Interviewer: The target is a family 10 glycosylhydrolase from the FCB group: MNVFCEGHNYYDRGVVYWKHPEWATIVYTKDGFIPITQQKHKYSAMVNPALEQVREYELNIIQEVVKNFDVDGIVLDRVRYDGIYADFSDSSREKFEMWLGKKIKFPDDIFRIEGDSIIKGRYFKEWVKWRAFVIKDFFKRAREIVKR

The starting minibinder is: DLFEIPDKDDDLEATFIVDDNGDVVFIILKFKGEKPVVFAPDKDGPYKDEDGNLLKADSVELPVS

Co-folded model of the target and the binder:
């Protein structure tokens, strides 16, 4: 099961993702913060894992599979952010500031882009850690559903 | 250089191994009472688990048991 990604083999989630353009990953680029759906090279668009509506939608799919099929397990694919340049939405900023306990200079306190390189900001390591917590929490909740 | 971002609680220990740019190289998940699971996010390169098996990119299996 592909998670956080549209265009899957068993689930066509394109209609749901189309109805929720605010779910699309926002990529930090040299030209600003751009929805991943505007990048011409993508075969499947990823969504922002930090959004509660996104997480609940994906967890509900897992629950439906386990409920409706007598499976011994479920394989989860793409339980991750798209890369270090994801996700730079206002929602991700607000959630990170809440987790950190302070307002930041966004995006520079995380990192700046200089040519092909990143210049790390004062909260770069916290940003990486926060994203890891988002992903870890999803795995924990998915395991709880599968064990039920 | 690679470095670890450990996170522990009662039910799940998660360790994220990252490079100098903060990109995740692989993830180690340890659910209580189970063997650790290792997977590599969508990056090219043969990664192996602790038993030497090649990892599928971006995949982890959650057994129902």

Designer: Every structure and binding outcome here is a computed prediction, not a measurement.

Interviewer: The first round is Glu34Gln/Leu62Glu. Binder Glu34 forms a salt bridge with target Arg143, while Leu62 pairs backbones with target Ile74 and packs against Leu76, Ala142 and Val146. Affinity-enhancing, reducing or neutral?

Designer: Predicted to be affinity-reducing, with no reliable binding mode. Burying a charge among hydrophobic residues is probably costly, though the lost salt bridge may also matter.

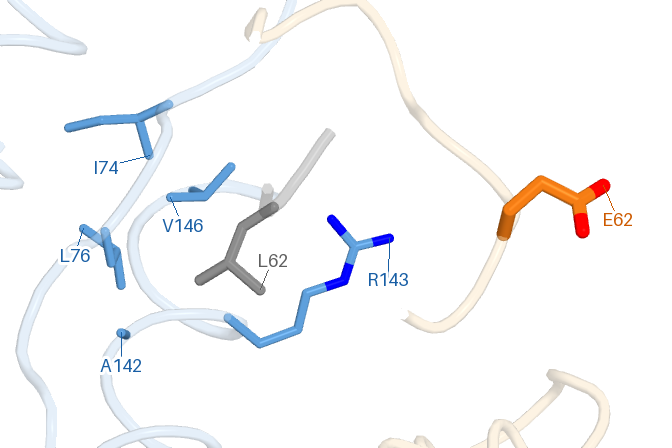
Leu62Glu beside target Leu76, Ala142 and Val146, with the old side chain gray, the new orange and target residues blue. Here and below, any dashes link polar atoms that lie close in one sampled model; only those that persist from model to model count as bonds in the text.

Interviewer: Binder Leu29 rests on target Phe139. Is binding impaired by Leu29Thr?

Designer: Yes, in the prediction, and the binder's placement becomes uncertain. Threonine is shorter and more polar, so it probably covers that ring poorly.

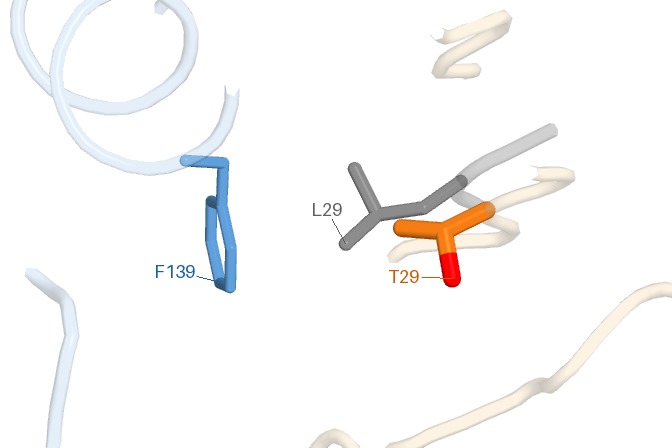
Leu29Thr beside target Phe139.

Interviewer: Binder Val64 touches target Asp72, Gly73 and Val146, and hydrogen-bonds to Asp72's backbone. Should Val64Ala improve things?

Designer: No, expect a decline, with no convincing complex. Alanine can make the same backbone bond, which suggests valine's bulk matters.

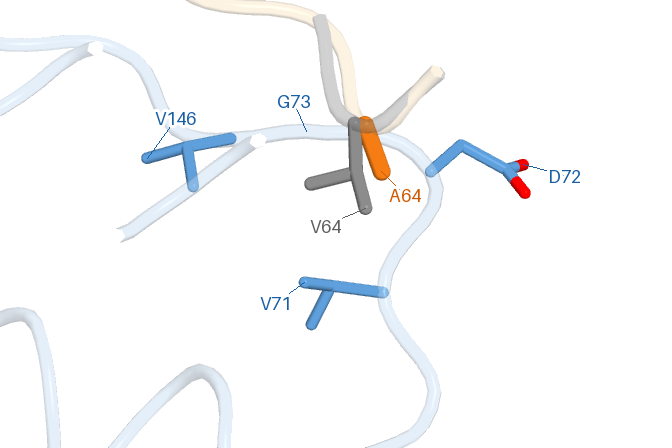
Val64Ala near target Asp72, Gly73 and Val146.

Interviewer: Binder Asp9 forms salt bridges with target Lys136 and Lys140. Asp58 forms one with target Arg80 and bonds to Arg78's backbone. True or false: Asp9Glu/Asp58Pro outperforms the parent sequence.

Designer: False, it is predicted to underperform and docks unreliably. Proline lacks both the charge and a backbone NH, a plausible cause, though the mutations aren't separated.

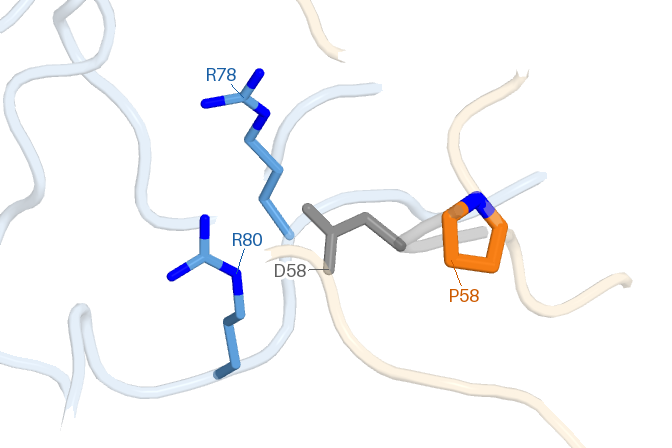
Asp58Pro beside target Arg78 and Arg80.

Interviewer: Is Asp9Glu/Glu34Phe tolerated? These binder acids pair with the target's lysines and Arg143, respectively.

Designer: No, predicted affinity is lost, along with any clear pose. Phenylalanine cannot form a salt bridge, and the longer glutamate may misplace its charge. Either could be responsible.

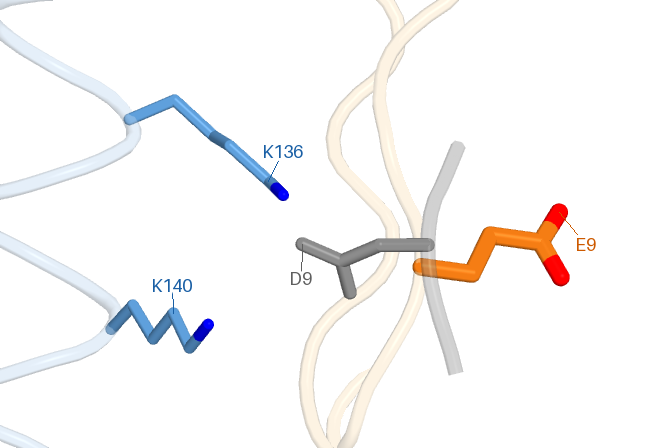
Asp9Glu beside target Lys136 and Lys140.

Interviewer: Binder Phe16 lies against target Ala132 and Ile135, while Gly22 grazes Ile84, Phe124, Val128 and Arg131. How would you categorise Phe16Trp/Gly22Val?

Designer: Affinity-reducing by prediction, without a trustworthy pose. Tryptophan may crowd the target helix, or valine may strain a loop that needs glycine's flexibility.

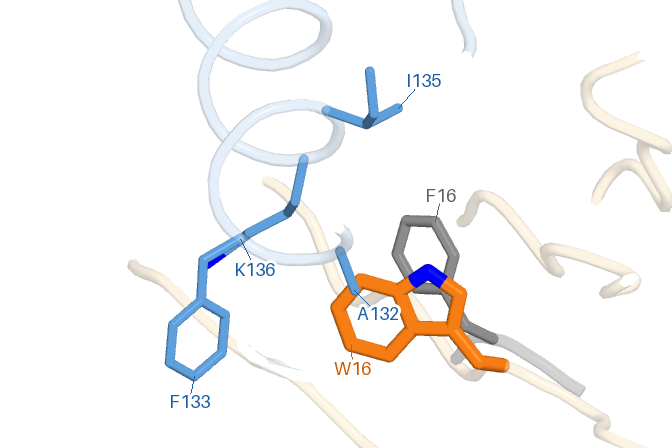
Phe16Trp near target Ala132, Ile135 and Lys136.

Interviewer: Binder Val60 pairs backbones with target Leu76 and touches Phe139, and Val64 sits against Val146. Does Val60Phe/Val64Asn impair binding?

Designer: Predicted binding is impaired, and the arrangement is unresolved. Phenylalanine might not fit, while asparagine, like alanine, gives up valine's hydrophobic bulk.

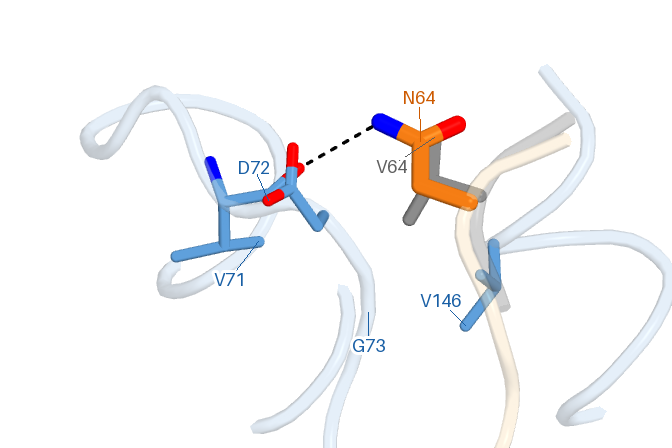
Val64Asn near target Asp72, Gly73 and Val146.

Interviewer: Binder Asn21, in a loop, only brushes target Ile84, Ile118 and Phe124. Should we expect improvement from Asn21Phe?

Designer: No, expect a decline, with no dependable pose. Such faint contacts don't explain it; the loop itself may prefer asparagine.

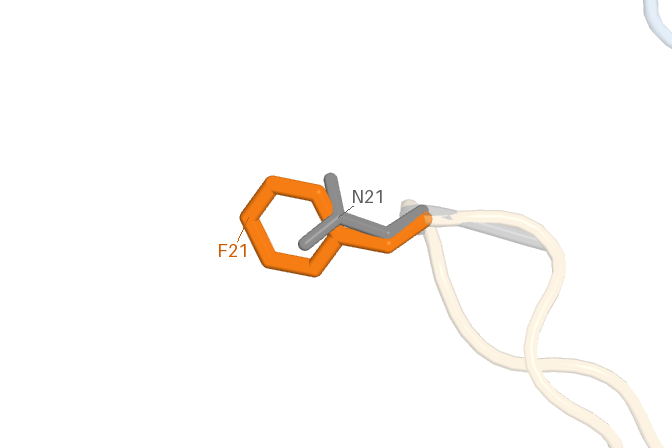
Asn21Phe, with no target residue near enough to draw.

Interviewer: Binder Leu12 contacts target Lys136, Phe139 and Lys140, and Pro41 contacts Arg80. True or false: Leu12Lys/Pro41Ile beats the parent sequence.

Designer: False, it is predicted to underperform, and no pose is credible. A lysine among target lysines invites repulsion, though the pair doesn't isolate that effect.

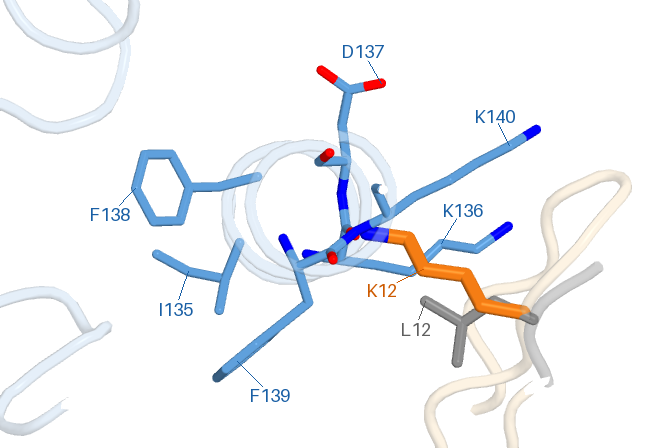
Leu12Lys near target Lys136, Phe139 and Lys140.

Interviewer: Binder Asp7 touches target Phe133 and forms a salt bridge with Lys136, which Ala14 also touches. Is Asp7Glu/Ala14Leu tolerated?

Designer: No, computed affinity falls and the docking is uncertain. Glutamate keeps a charge beside an aromatic ring, and leucine may overfill alanine's space.

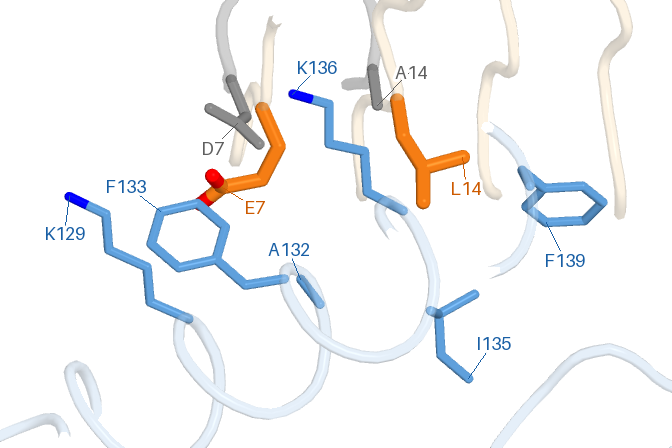
Asp7Glu/Ala14Leu near target Phe133 and Lys136.

Interviewer: Binder Phe31 leans on target Arg143, and Asp58 engages Arg78 and Arg80. Which category fits Phe31Ile/Asp58Glu?

Designer: Affinity-reducing, as modelled, with no settled pose. Arginine may prefer a flat ring to lie against, or the longer acid may fit poorly.

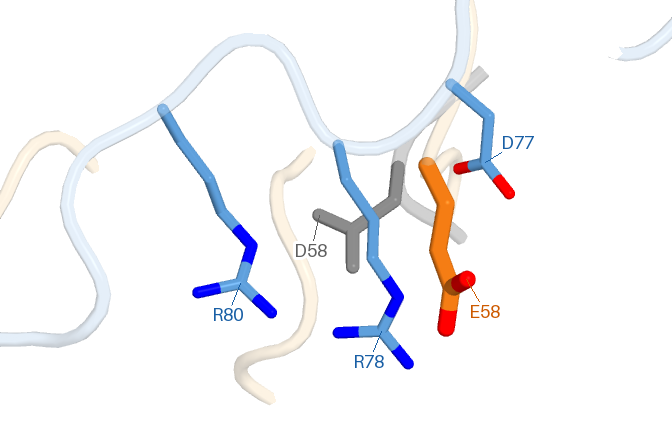
Asp58Glu beside target Asp77, Arg78 and Arg80.

Interviewer: Binder Asp7 has that Phe133 contact and Lys136 salt bridge on the target. Is binding impaired by Asp7Leu?

Designer: Not at all; predicted binding is greatly enhanced, and this becomes the parent sequence. Leu7 packs against target Lys129, Ala132, Phe133 and Lys136. Binder Asp9 and Asp11 now also touch target Lys140, and Phe16 reaches Lys136. Lysine stems are hydrophobic, so covering this patch apparently outweighs the salt bridge.

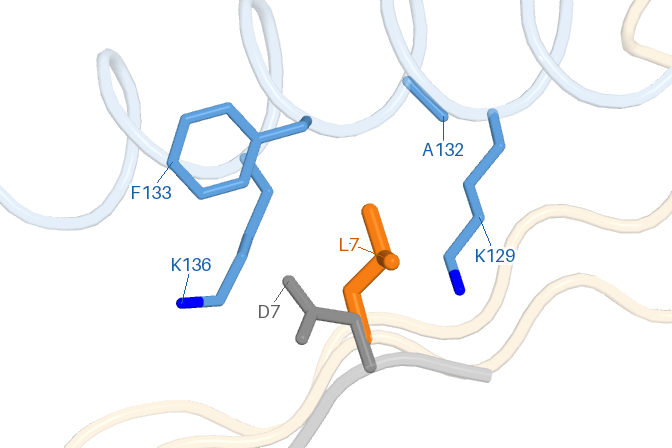
Asp7Leu against target Lys129, Ala132, Phe133 and Lys136.

Interviewer: Binder Leu7 covers that patch, and Phe16 touches target Ala132, Ile135 and Lys136. Would Leu7Ile/Phe16Tyr improve the binder?

Designer: No, expect a steep decline, with no reliable complex. Isoleucine's earlier branching or tyrosine's hydroxyl may disturb a close fit.

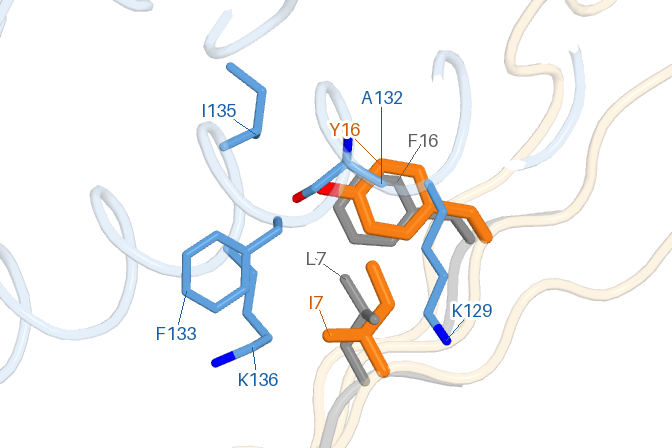
Leu7Ile/Phe16Tyr near target Ala132, Phe133 and Ile135.

Interviewer: Binder Phe39 packs against target Phe139, and Pro41 against Arg80. True or false: Phe39Met/Pro41Ile outperforms the parent sequence.

Designer: True, in the prediction, and both mutations carry forward. Ile41 keeps the Arg80 contact, while Met39 only skims target Val79, Arg80 and Phe139. Binder Ser59 and Leu62 lose packing against target Asp77 and Arg143, respectively, so contacts don't explain the gain. Isoleucine may suit the binder's strand better than proline, which would point to Leu12Lys as the earlier problem.

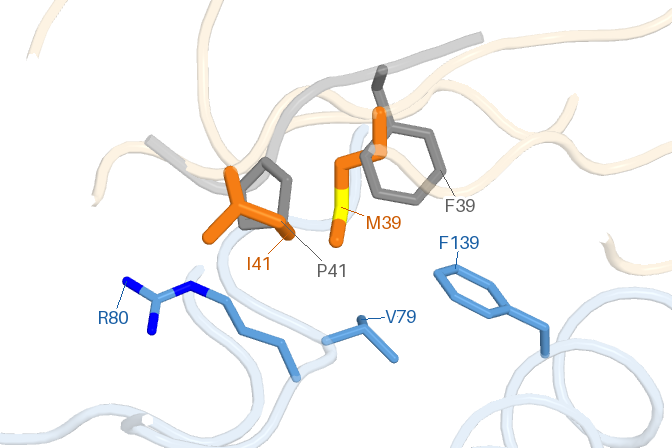
Phe39Met/Pro41Ile near target Val79, Arg80 and Phe139.

Interviewer: Binder Leu12 spans target Lys136, Phe139 and Lys140. Is Leu12Val tolerated?

Designer: No, predicted affinity is lost. Val12 keeps the lysines but misses Phe139. Binder Glu34 gains a salt bridge with target Lys147, yet hydrophobic reach to the ring seems more valuable.

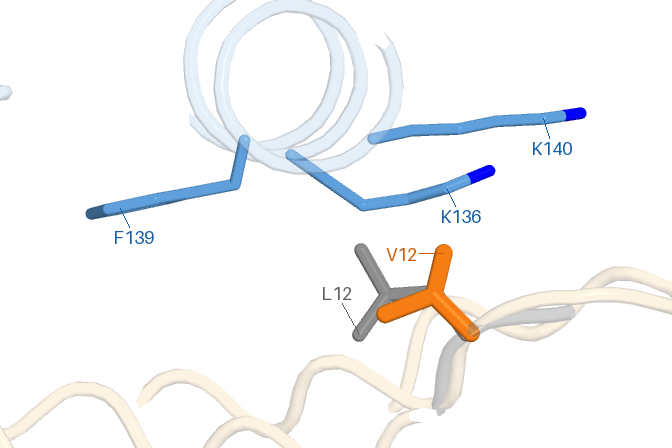
Leu12Val near target Lys136, Phe139 and Lys140.

Interviewer: Binder Glu61 rests on target Val75, and Ser65 hardly touches Arg143 and Lys147. How do you categorise Glu61Ile/Ser65Arg?

Designer: Roughly affinity-neutral by prediction, so the parent sequence stays. Ile61 still touches Val75. Arg65 forms salt bridges with target Asp70 and Asp72 and a backbone hydrogen bond to Lys147, but binder Pro63 loses its bond to target Arg143. Gains and losses may cancel, and exposed salt bridges often add little.

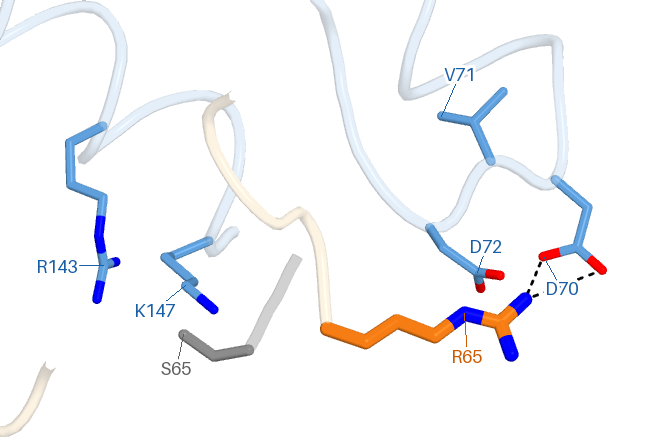
Ser65Arg near target Asp70, Asp72 and Lys147.

Interviewer: From those same Glu61 and Ser65 contacts, does Glu61Tyr/Ser65Asn impair binding?

Designer: No, predicted binding is enhanced, giving a new parent sequence. Tyr61 lies along target Gly73, Ile74 and Val75 and hydrogen-bonds to the backbone of Asp72 and Gly73. Asn65 merely grazes target Arg143 and Arg148. Binder Leu62 regains Arg143, and Val64 bonds to Arg148's backbone. Tyrosine's ring and hydroxyl look like the cause, though it isn't tested alone.

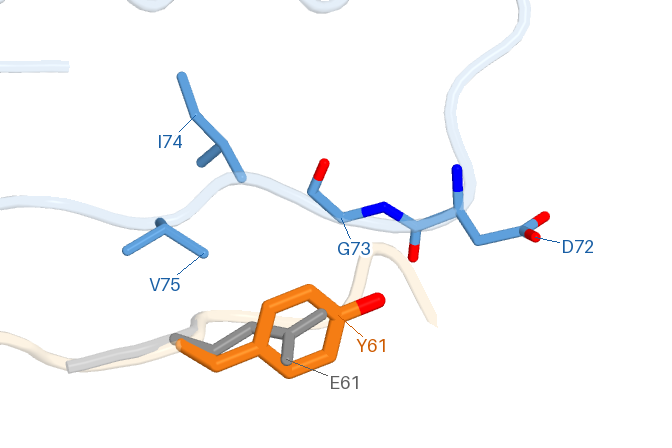
Glu61Tyr along target Asp72, Gly73, Ile74 and Val75.

Interviewer: Binder Asp23 touches target Ile84 and bonds to its backbone, while Ser59 hydrogen-bonds to Asp77. Should Asp23Met/Ser59Asn help?

Designer: Expect no meaningful change, so neither is kept. Both hydrogen bonds disappear, but Met23 still touches Ile84 and Asn59 packs against target Val75 and Asp77. Binder Asp58 also nears the like-charged Asp77. Packing may compensate for the lost bonds.

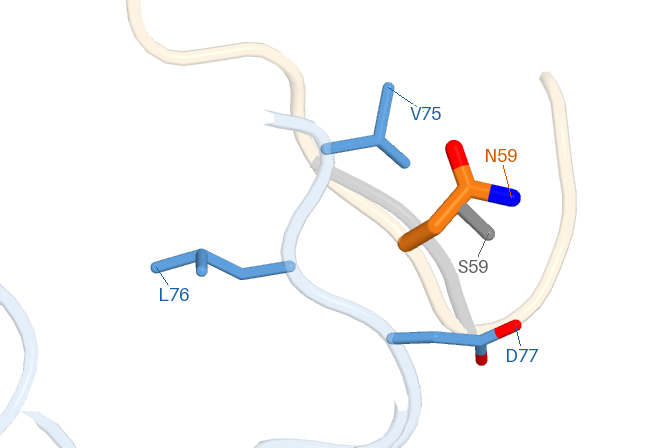
Ser59Asn beside target Val75, Leu76 and Asp77.

Interviewer: Binder Asn21 still only brushes target Ile84, Ile118 and Phe124. True or false: Asn21Leu outperforms the parent sequence.

Designer: False, it is predicted to underperform. Leu21 makes the same faint contacts, which explains little. As with phenylalanine, a hydrophobic residue may simply suit this loop poorly.

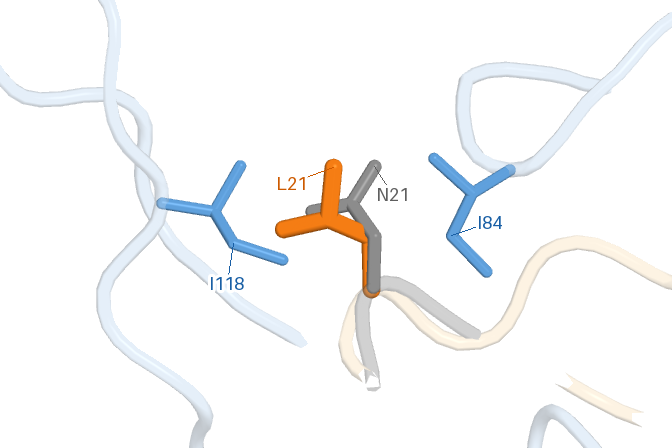
Asn21Leu near target Ile84 and Ile118.

Interviewer: Which design is best overall?

Designer: The one carrying Asp7Leu/Phe39Met/Pro41Ile/Glu61Tyr/Ser65Asn, with a confidently modelled interface and far better predicted binding than the start: DLFEIPLKDDDLEATFIVDDNGDVVFIILKFKGEKPVVMAIDKDGPYKDEDGNLLKADSVYLPVN

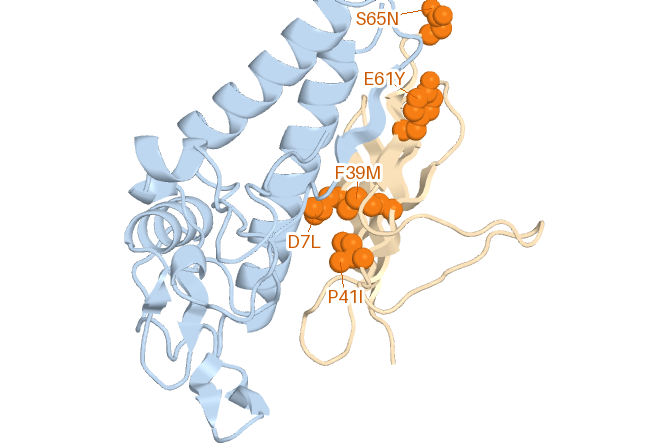
The final complex, with the target pale blue, the binder pale orange and mutated side chains as orange spheres.

Interviewer: What does this target want from a binder?

Designer: The predictions favor hydrophobic cover of its helix. Binder Leu7 against target Ala132 and Phe133 is the clearest single gain, with Phe16 alongside, while Leu12 and Leu29 reach target Phe139.

They also favor backbone pairing of binder residues 58 to 64 with target Arg78 through Asp72, with leucine at 62, valine at 64 and probably tyrosine at 61. The best design keeps binder Asp9, Glu34 and Asp58 facing target lysines and arginines, and pairs Met39 with Ile41.

Avoid shrinking binder positions 12, 29 or 64, or making 21 hydrophobic. Paired mutations also caution against a charge at 12 or 62, a larger ring at 16 and proline at 58.